# Mutating a nanobody against ribosomal protein bS6

The target is small ribosomal subunit protein bS6 from Candidatus Amesbacteria.

Target sequence: MTNKYDLTLVLNAEVKDEVKDKFVDKTEKVLKALDGSVVRTQDMGRKQLAYKIKNQSEGIYLNMQLEMPAASVIQLDKKLSVDKEVLRYLLVKVSE

Starting nanobody, numbered sequentially along the chain: EVQLVESGGGLVQAGGSLRLSCVASGIVDNFDYSAWYRQPPGNERDWVATIFQEGTAYADSVKGRFTVSRDNAKNTLYLQMNSLEPEDTATYYCWDNDNKIWGQGTLVTVSS

In silico complex, binder last:
């Protein structure tokens, strides 16, 4: 049984162009390995940050709707927390 | 224990405005990682807006019409909703990431 999750991210904007697309592709593969899927991605683009994060003044903002079993959430959370391209994230369970 | 209480919902005609409030009954870290979601009748809870310490983000369906903000002195997170449409009809919930909690929701009904 899968639950629905919402993931809001700020990604490292240091590398041009394809950071978002590669991150989305990687995330889709990770979710498949965790018996889940990426349902929808909203790309909000590159934005100025009000405060620097890891000496970055810009970030790439994404929102993703995810499905996965509850048991897989800890594994995804761990992968996001150590991903060098992820500056900030909120992973929220939205089903219940 | 921290609790979140949303208020400000109600019945409004299309084109109107509402301001929702989410008041924390305990200590939150200035709502630095918080969000608004909404659940339309018979549907799942959808993302509306997120506020980080470093900035804000909005769903495409509300961008330009809704503004998330906070008042740390009052332990309150706000959602200013302008140019409301019938499709905005939903129960609106706030989420605080530090405490991993939802509020109980406030109903917004937009009539045509």
């Amino acid at each position: 049984m899968t639950n629905k999750y919402d993931l809001t991210l700020v990604l490292n904007a240091e590398v041009k162009d394809e950071v978002k697309d590669k991150f989305v592709d990687k995330t889709e593969k990770v979710l498949k390995a965790l018996d889940g899927s990426v349902v929808r991605t909203q790309d909000m683009g590159r934005k100025q940050l009000a405060y620097k994060i890891k000496n970055q003044s810009e970030g790439i903002y994404l929102n993703m709707q995810l499905e996965m079993p509850a048991a897989s959430v800890i594994q995804l959370d761990k992968k996001l927390s150590v991903d060098k391209e992820v500056l900030r994230y909120l992973l929220v369970k939205v089903s219940e | 224990e921290v609790q979140l209480v949303e208020s400000g919902g109600g019945l409004v005609q299309a084109g109107g405005s509402l301001r929702l409030s989410c008041v924390a009954s305990g200590i939150v870290d200035n709502f630095d990682y918080s969000a608004w979601y909404r659940q339309p009748p018979g549907n799942e809870r959808d993302w509306v807006a997120t506020i980080f310490q470093e900035g804000t983000a909005y769903a495409d369906s509300v961008k330009g019409r809704f503004t998330v903000s906070r008042d740390n002195a009052k332990n309150t997170l706000y959602l200013q909703m302008n140019s409301l449409e019938p499709e905005d009809t939903a129960t609106y919930y706030c989420w605080d990431n530090d405490n991993k909690i939802w509020g109980q929701g406030t109903l917004v009904t937009v009539s045509s």

All structures and binding outcomes here come from computation, not from measurement.

## Trial 1: Y33N

Y33N in CDR1 increases predicted affinity over the starting design. The tyrosine hydrogen-bonds to target R88 and lies against both R88 and L90, whereas the smaller asparagine reaches only L90. These losses do not explain the gain, but they suggest that the bond to R88 is dispensable. The variant becomes the parent sequence, the best design so far and the basis for the next mutation.

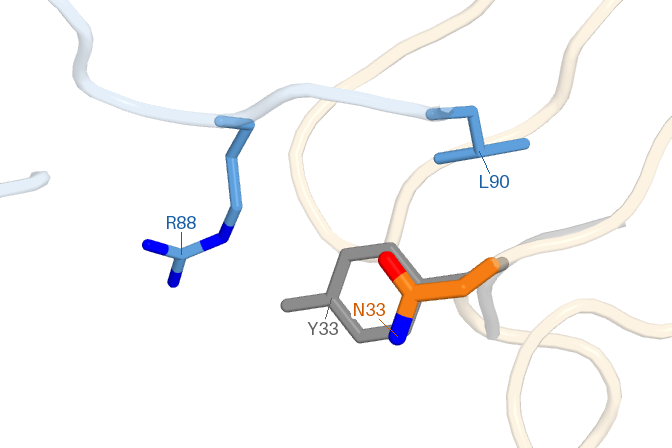
Y33N beside target R88 and L90, with the old side chain in gray, the new one in orange and target residues in blue. The close-ups each come from a single predicted structure, whose polar contacts are dashed; some don't hold up in repeat predictions, and the text doesn't count them.

## Trial 2: E54R

With E54R in CDR2, predicted affinity falls sharply. The glutamate forms a salt bridge with target R88, rests against L49, Y51 and I53, and makes a backbone-to-backbone hydrogen bond with A50. Arginine keeps that bond and touches A50 and Y51, but loses L49, I53 and the salt bridge. A positive charge probably sits badly so near R88, and E54 stays.

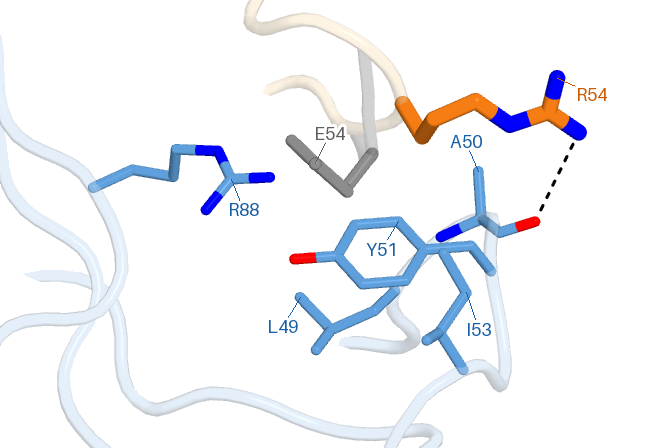
E54R with target L49, A50, Y51, I53 and R88.

## Trial 3: E54W

E54W also gives a much poorer predicted binder and is set aside. Tryptophan retains the target's L49, Y51 and I53 and the backbone bond to A50, adds V10, and replaces the salt bridge with packing against R88. Elsewhere, binder T50 no longer packs against target T8. The rigid indole may be too bulky to fit without disturbing its neighbors.

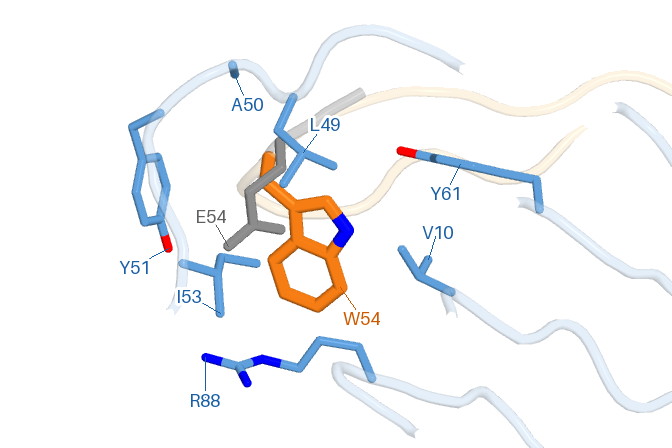
E54W among target V10, L49, A50, Y51, I53, Y61 and R88.

## Trial 4: G55P

The CDR2 mutation G55P is computed to be unfavorable. Glycine only grazes target Y61, while proline presses against Y61 and K47. In exchange, binder F52 loses target Y61, and binder E54 loses target L49 and Y51. Proline restricts the backbone and likely bends the loop away from its better fit. The parent sequence keeps glycine.

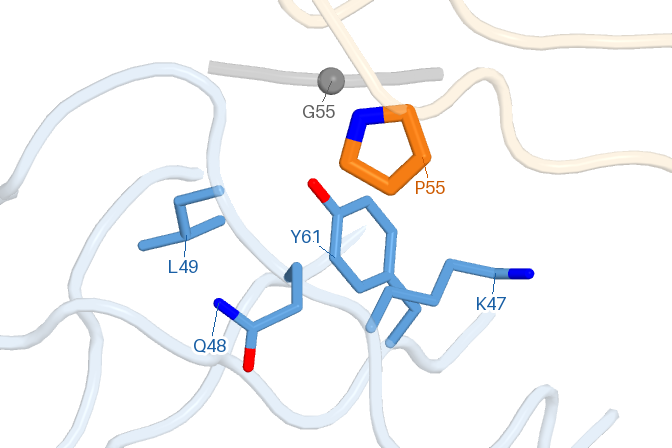
G55P near target K47, Q48, L49 and Y61.

## Trial 5: S34A

Predicted affinity is essentially unchanged by S34A in CDR1. Serine and alanine both sit at the very edge of contact with target L90, so the hydroxyl appears to contribute little. The mutation is not carried forward.

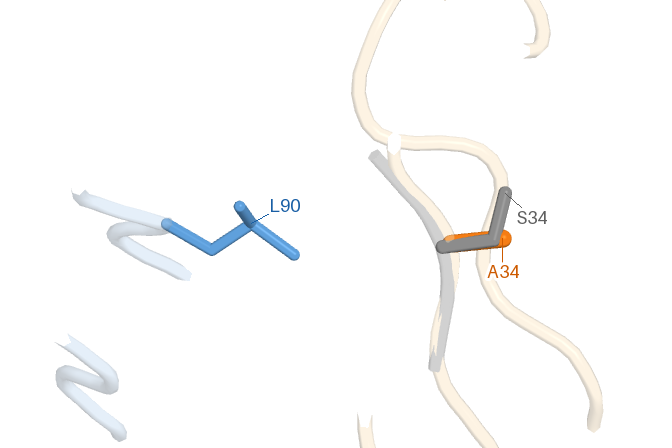
S34A and target L90.

## Trial 6: A59G

A59G in CDR2 ranks about level with the parent sequence. The residue only brushes target Q42 with or without its methyl group, which suggests a peripheral position. A59 remains.

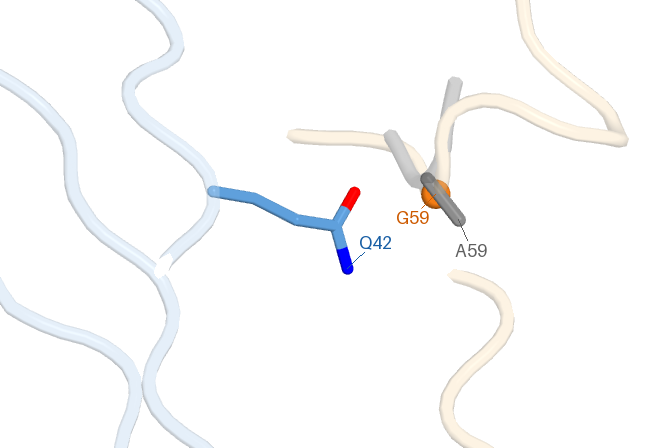
A59G and target Q42.

## Trial 7: F52R

F52R in CDR2 decreases predicted affinity steeply. The phenylalanine lies across the target's strands, touching T8, V10, Y61, R88, Y89 and L90. With arginine, no reliable pose is predicted, so its contacts cannot be described. A flexible cation is presumably a poor substitute for a flat ring on a largely nonpolar patch that already holds an arginine. F52 is retained.

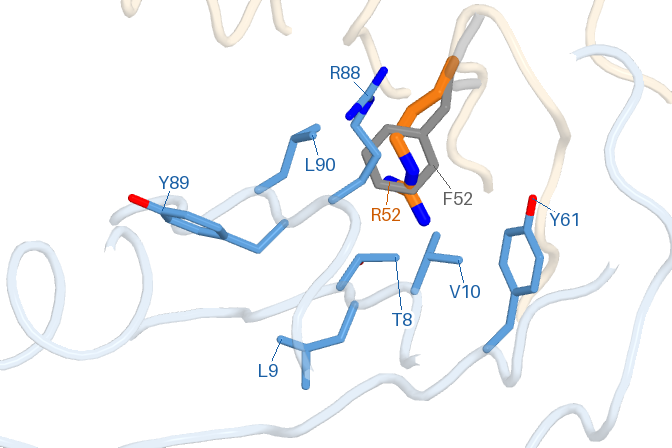
F52R, with the variant overlaid on the earlier pose, among target T8, L9, V10, Y61, R88, Y89 and L90.

## Trial 8: A57K

A57K in CDR2 ranks far worse. Alanine sits against target M44 and Y61, but lysine instead forms a salt bridge with target D6, and the nanobody shifts. Binder D32 gains a hydrogen bond and packing with target Y51, plus a salt bridge to R88. Meanwhile, binder framework residue Y37 loses its hydrogen bond to target D6 and its packing on D6 and V94. The long, charged side chain seems incompatible with the original seating, and the mutation is dropped.

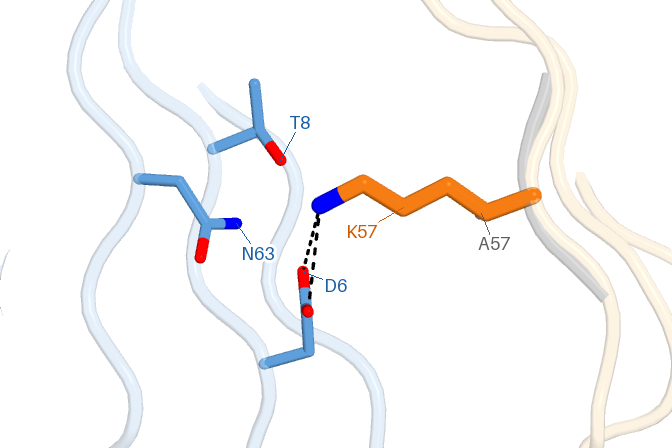
A57K, with the old binder overlaid on the new pose, near target D6, T8 and N63.

## Trial 9: G55R

G55R makes a far poorer predicted binder. Where glycine leaves the loop just skimming target Y61, arginine yields no dependable pose. Crowding, or repulsion from nearby target K47, could be responsible, though there are no new contacts to check this against. The parent sequence stands.

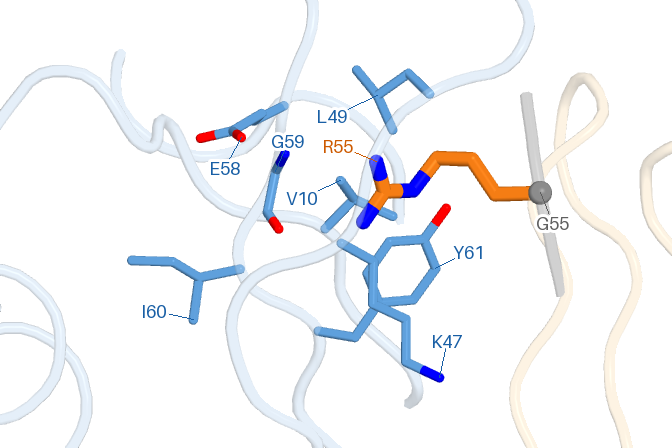
G55R, with the variant overlaid on the earlier pose, near target V10, K47, L49, E58, G59, I60 and Y61.

## Trial 10: S34Y

S34Y is computed to be neutral. Despite its size, tyrosine makes the same marginal contact with target L90 as serine does. This CDR1 position apparently has room for a ring but offers it no useful partner, so serine stays.

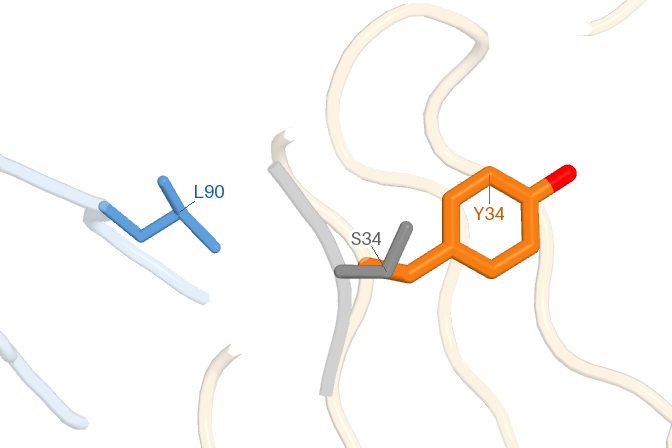
S34Y and target L90.

## Trial 11: A57V

Predicted affinity rises with A57V. Valine has the same partners as alanine, target M44 and Y61, and its branched side chain probably covers them more fully. Unlike lysine, it adds nonpolar bulk without much length or any charge. A57V joins Y33N in the parent sequence.

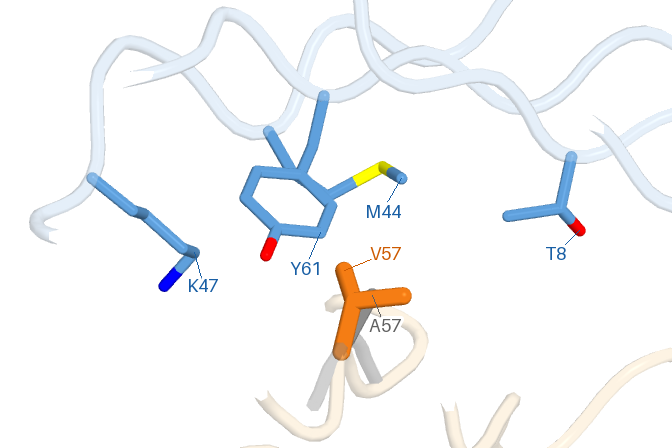
A57V with target T8, M44, K47 and Y61.

## Trial 12: G55D

G55D leaves predicted affinity about where it is. In place of glycine's faint contact with target Y61, aspartate lies against L49 and A50 and hydrogen-bonds to the A50 backbone. Binder Q53 also picks up target R88. However, binder E54 gives up its own backbone bond to A50 and its contacts with target L49 and I53. Gains and losses seem to cancel, and the mutation is not kept.

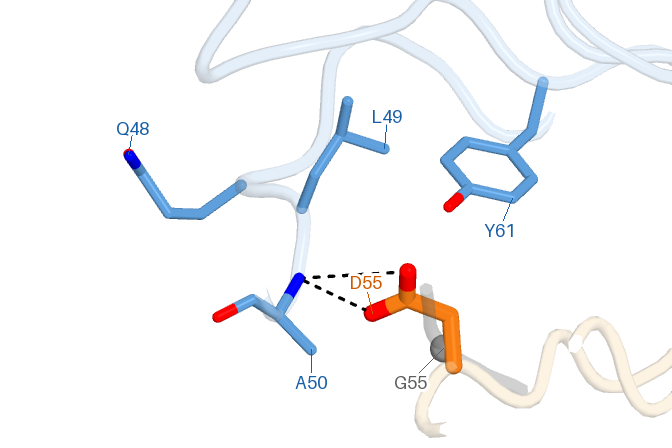
G55D beside target Q48, L49, A50 and Y61.

## Trial 13: E54M

E54M ranks about the same as the parent sequence. Methionine preserves the packing on target L49, Y51 and I53 and the backbone bond to A50, and leans on R88 without a salt bridge. Binder Q53 gains a hydrogen bond to target Y51. The negative charge therefore looks replaceable, provided that the side chain is slender and not positive, which would fit the arginine and tryptophan results too. E54 remains in place.

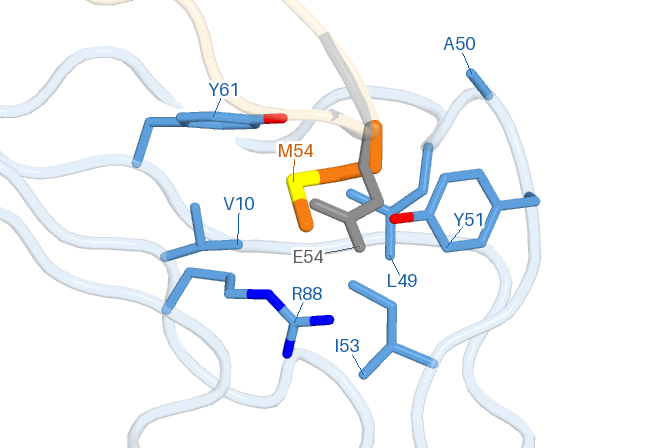
E54M among target V10, L49, A50, Y51, I53, Y61 and R88.

## Trial 14: Q53K

Q53K in CDR2 produces a better predicted binder. Glutamine and lysine both rest on target Y51, so the contacts alone do not account for the difference. Lysine can lay its methylene chain along an aromatic ring and attract the ring face with its charge, which may help here. The parent sequence now carries Y33N+Q53K+A57V.

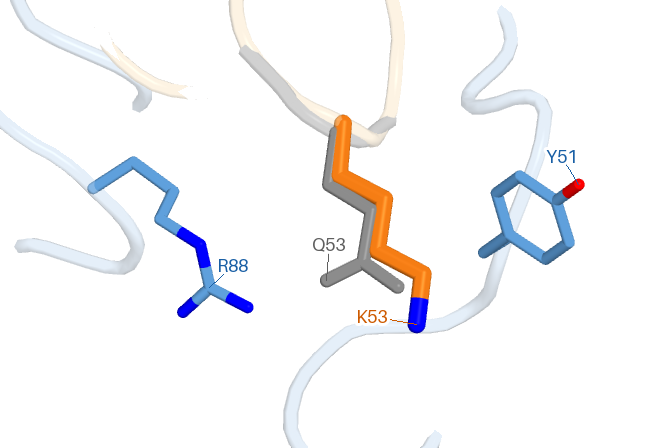
Q53K with target Y51 and R88.

## Trial 15: G55D

G55D, now made alongside K53, decreases predicted affinity. Aspartate again touches target L49 and A50 and bonds to the A50 backbone, while binder E54 again loses that backbone bond, L49 and I53. This time binder residue 53 gains no contact with target R88, which may leave the losses less well offset. Glycine is retained.

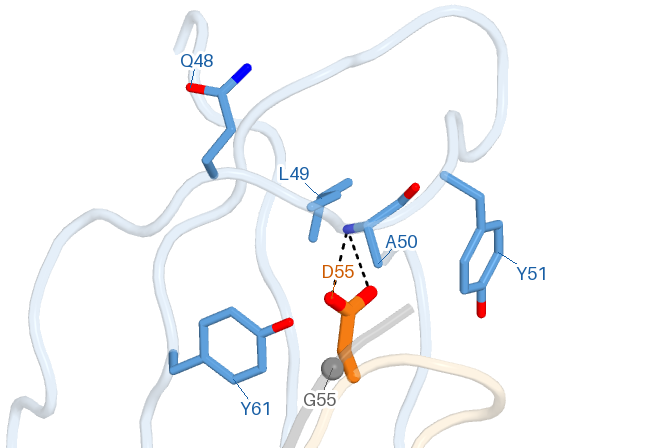
G55D beside target Q48, L49, A50, Y51 and Y61.

## Trial 16: S34G

S34G is computed to be unfavorable and is discarded. Position 34 remains on the fringe of target L90, but neighboring binder N33 loses its contact with that leucine. Since alanine and tyrosine are tolerated in an earlier parent sequence, the likely cause is glycine's backbone flexibility, which could loosen CDR1.

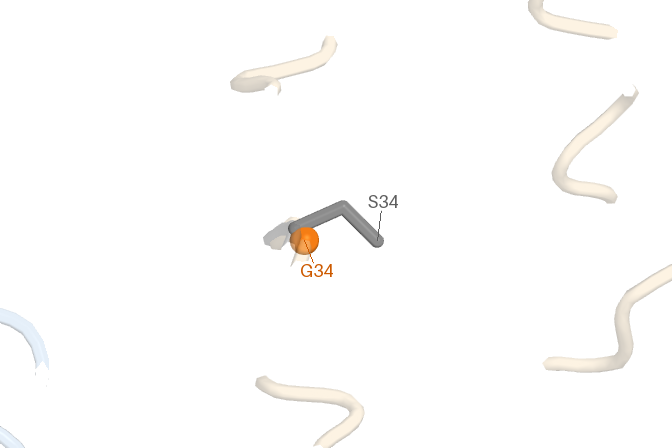
S34G, with no target residue close enough to be drawn.

## Trial 17: K53M

With K53M, predicted affinity falls. Methionine still lies against target Y51, so no lost contact explains the drop. It resembles lysine in length and flexibility but is uncharged, as is glutamine, which hints that the positive charge matters. K53 stays.

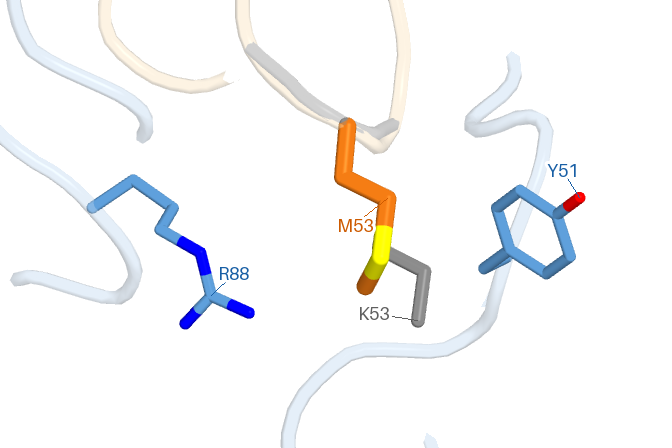
K53M with target Y51 and R88.

## The best design and what bS6 wants from a binder

The best design carries Y33N+Q53K+A57V. It ranks far better than the starting nanobody, and its interface is predicted with confidence.

Final sequence: EVQLVESGGGLVQAGGSLRLSCVASGIVDNFDNSAWYRQPPGNERDWVATIFKEGTVYADSVKGRFTVSRDNAKNTLYLQMNSLEPEDTATYYCWDNDNKIWGQGTLVTVSS

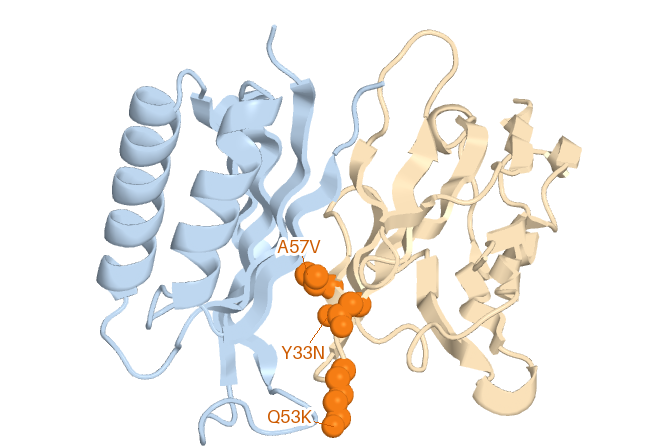
The whole final complex, with the target in pale blue, the binder in pale orange and the side chains that differ from the start as orange spheres.

The predictions favor an interface centered on CDR2. Binder position 52 suits an aromatic ring spread over target T8, V10, Y61 and R88 to L90. Position 57 prefers a compact hydrophobic side chain, valine over alanine, against target M44 and Y61. At 53, lysine does best on target Y51. Position 54 takes glutamate or methionine, either of which fits against target L49, Y51 and I53 while bonding to A50 through the backbone. Nothing tried at 55 improves on glycine. In CDR1, asparagine is favored over tyrosine at 33, while the changes tried at 34, and at 59 in CDR2, bring no benefit.

The framework and CDR3 supply further modelled contacts, although no trial tests them. Binder Y37 and W47 meet target D6, with W47 also covering M44 and N63. Binder Y37, W95 and W102 gather on target V92, and N97 touches L90. Binder E44 and R45 form salt bridges with target K4 and E96, respectively. In CDR2, the likewise untested T50 hydrogen-bonds to target T8.

The predictions argue against positive side chains at binder positions 52, 54, 55 and 57, even though one is favored at 53. They also disfavor tryptophan at 54, proline at 55, aspartate at 55 alongside K53, and glycine at 34. Overall, they favor modest changes that preserve the seating of CDR2 over new contacts that displace existing ones.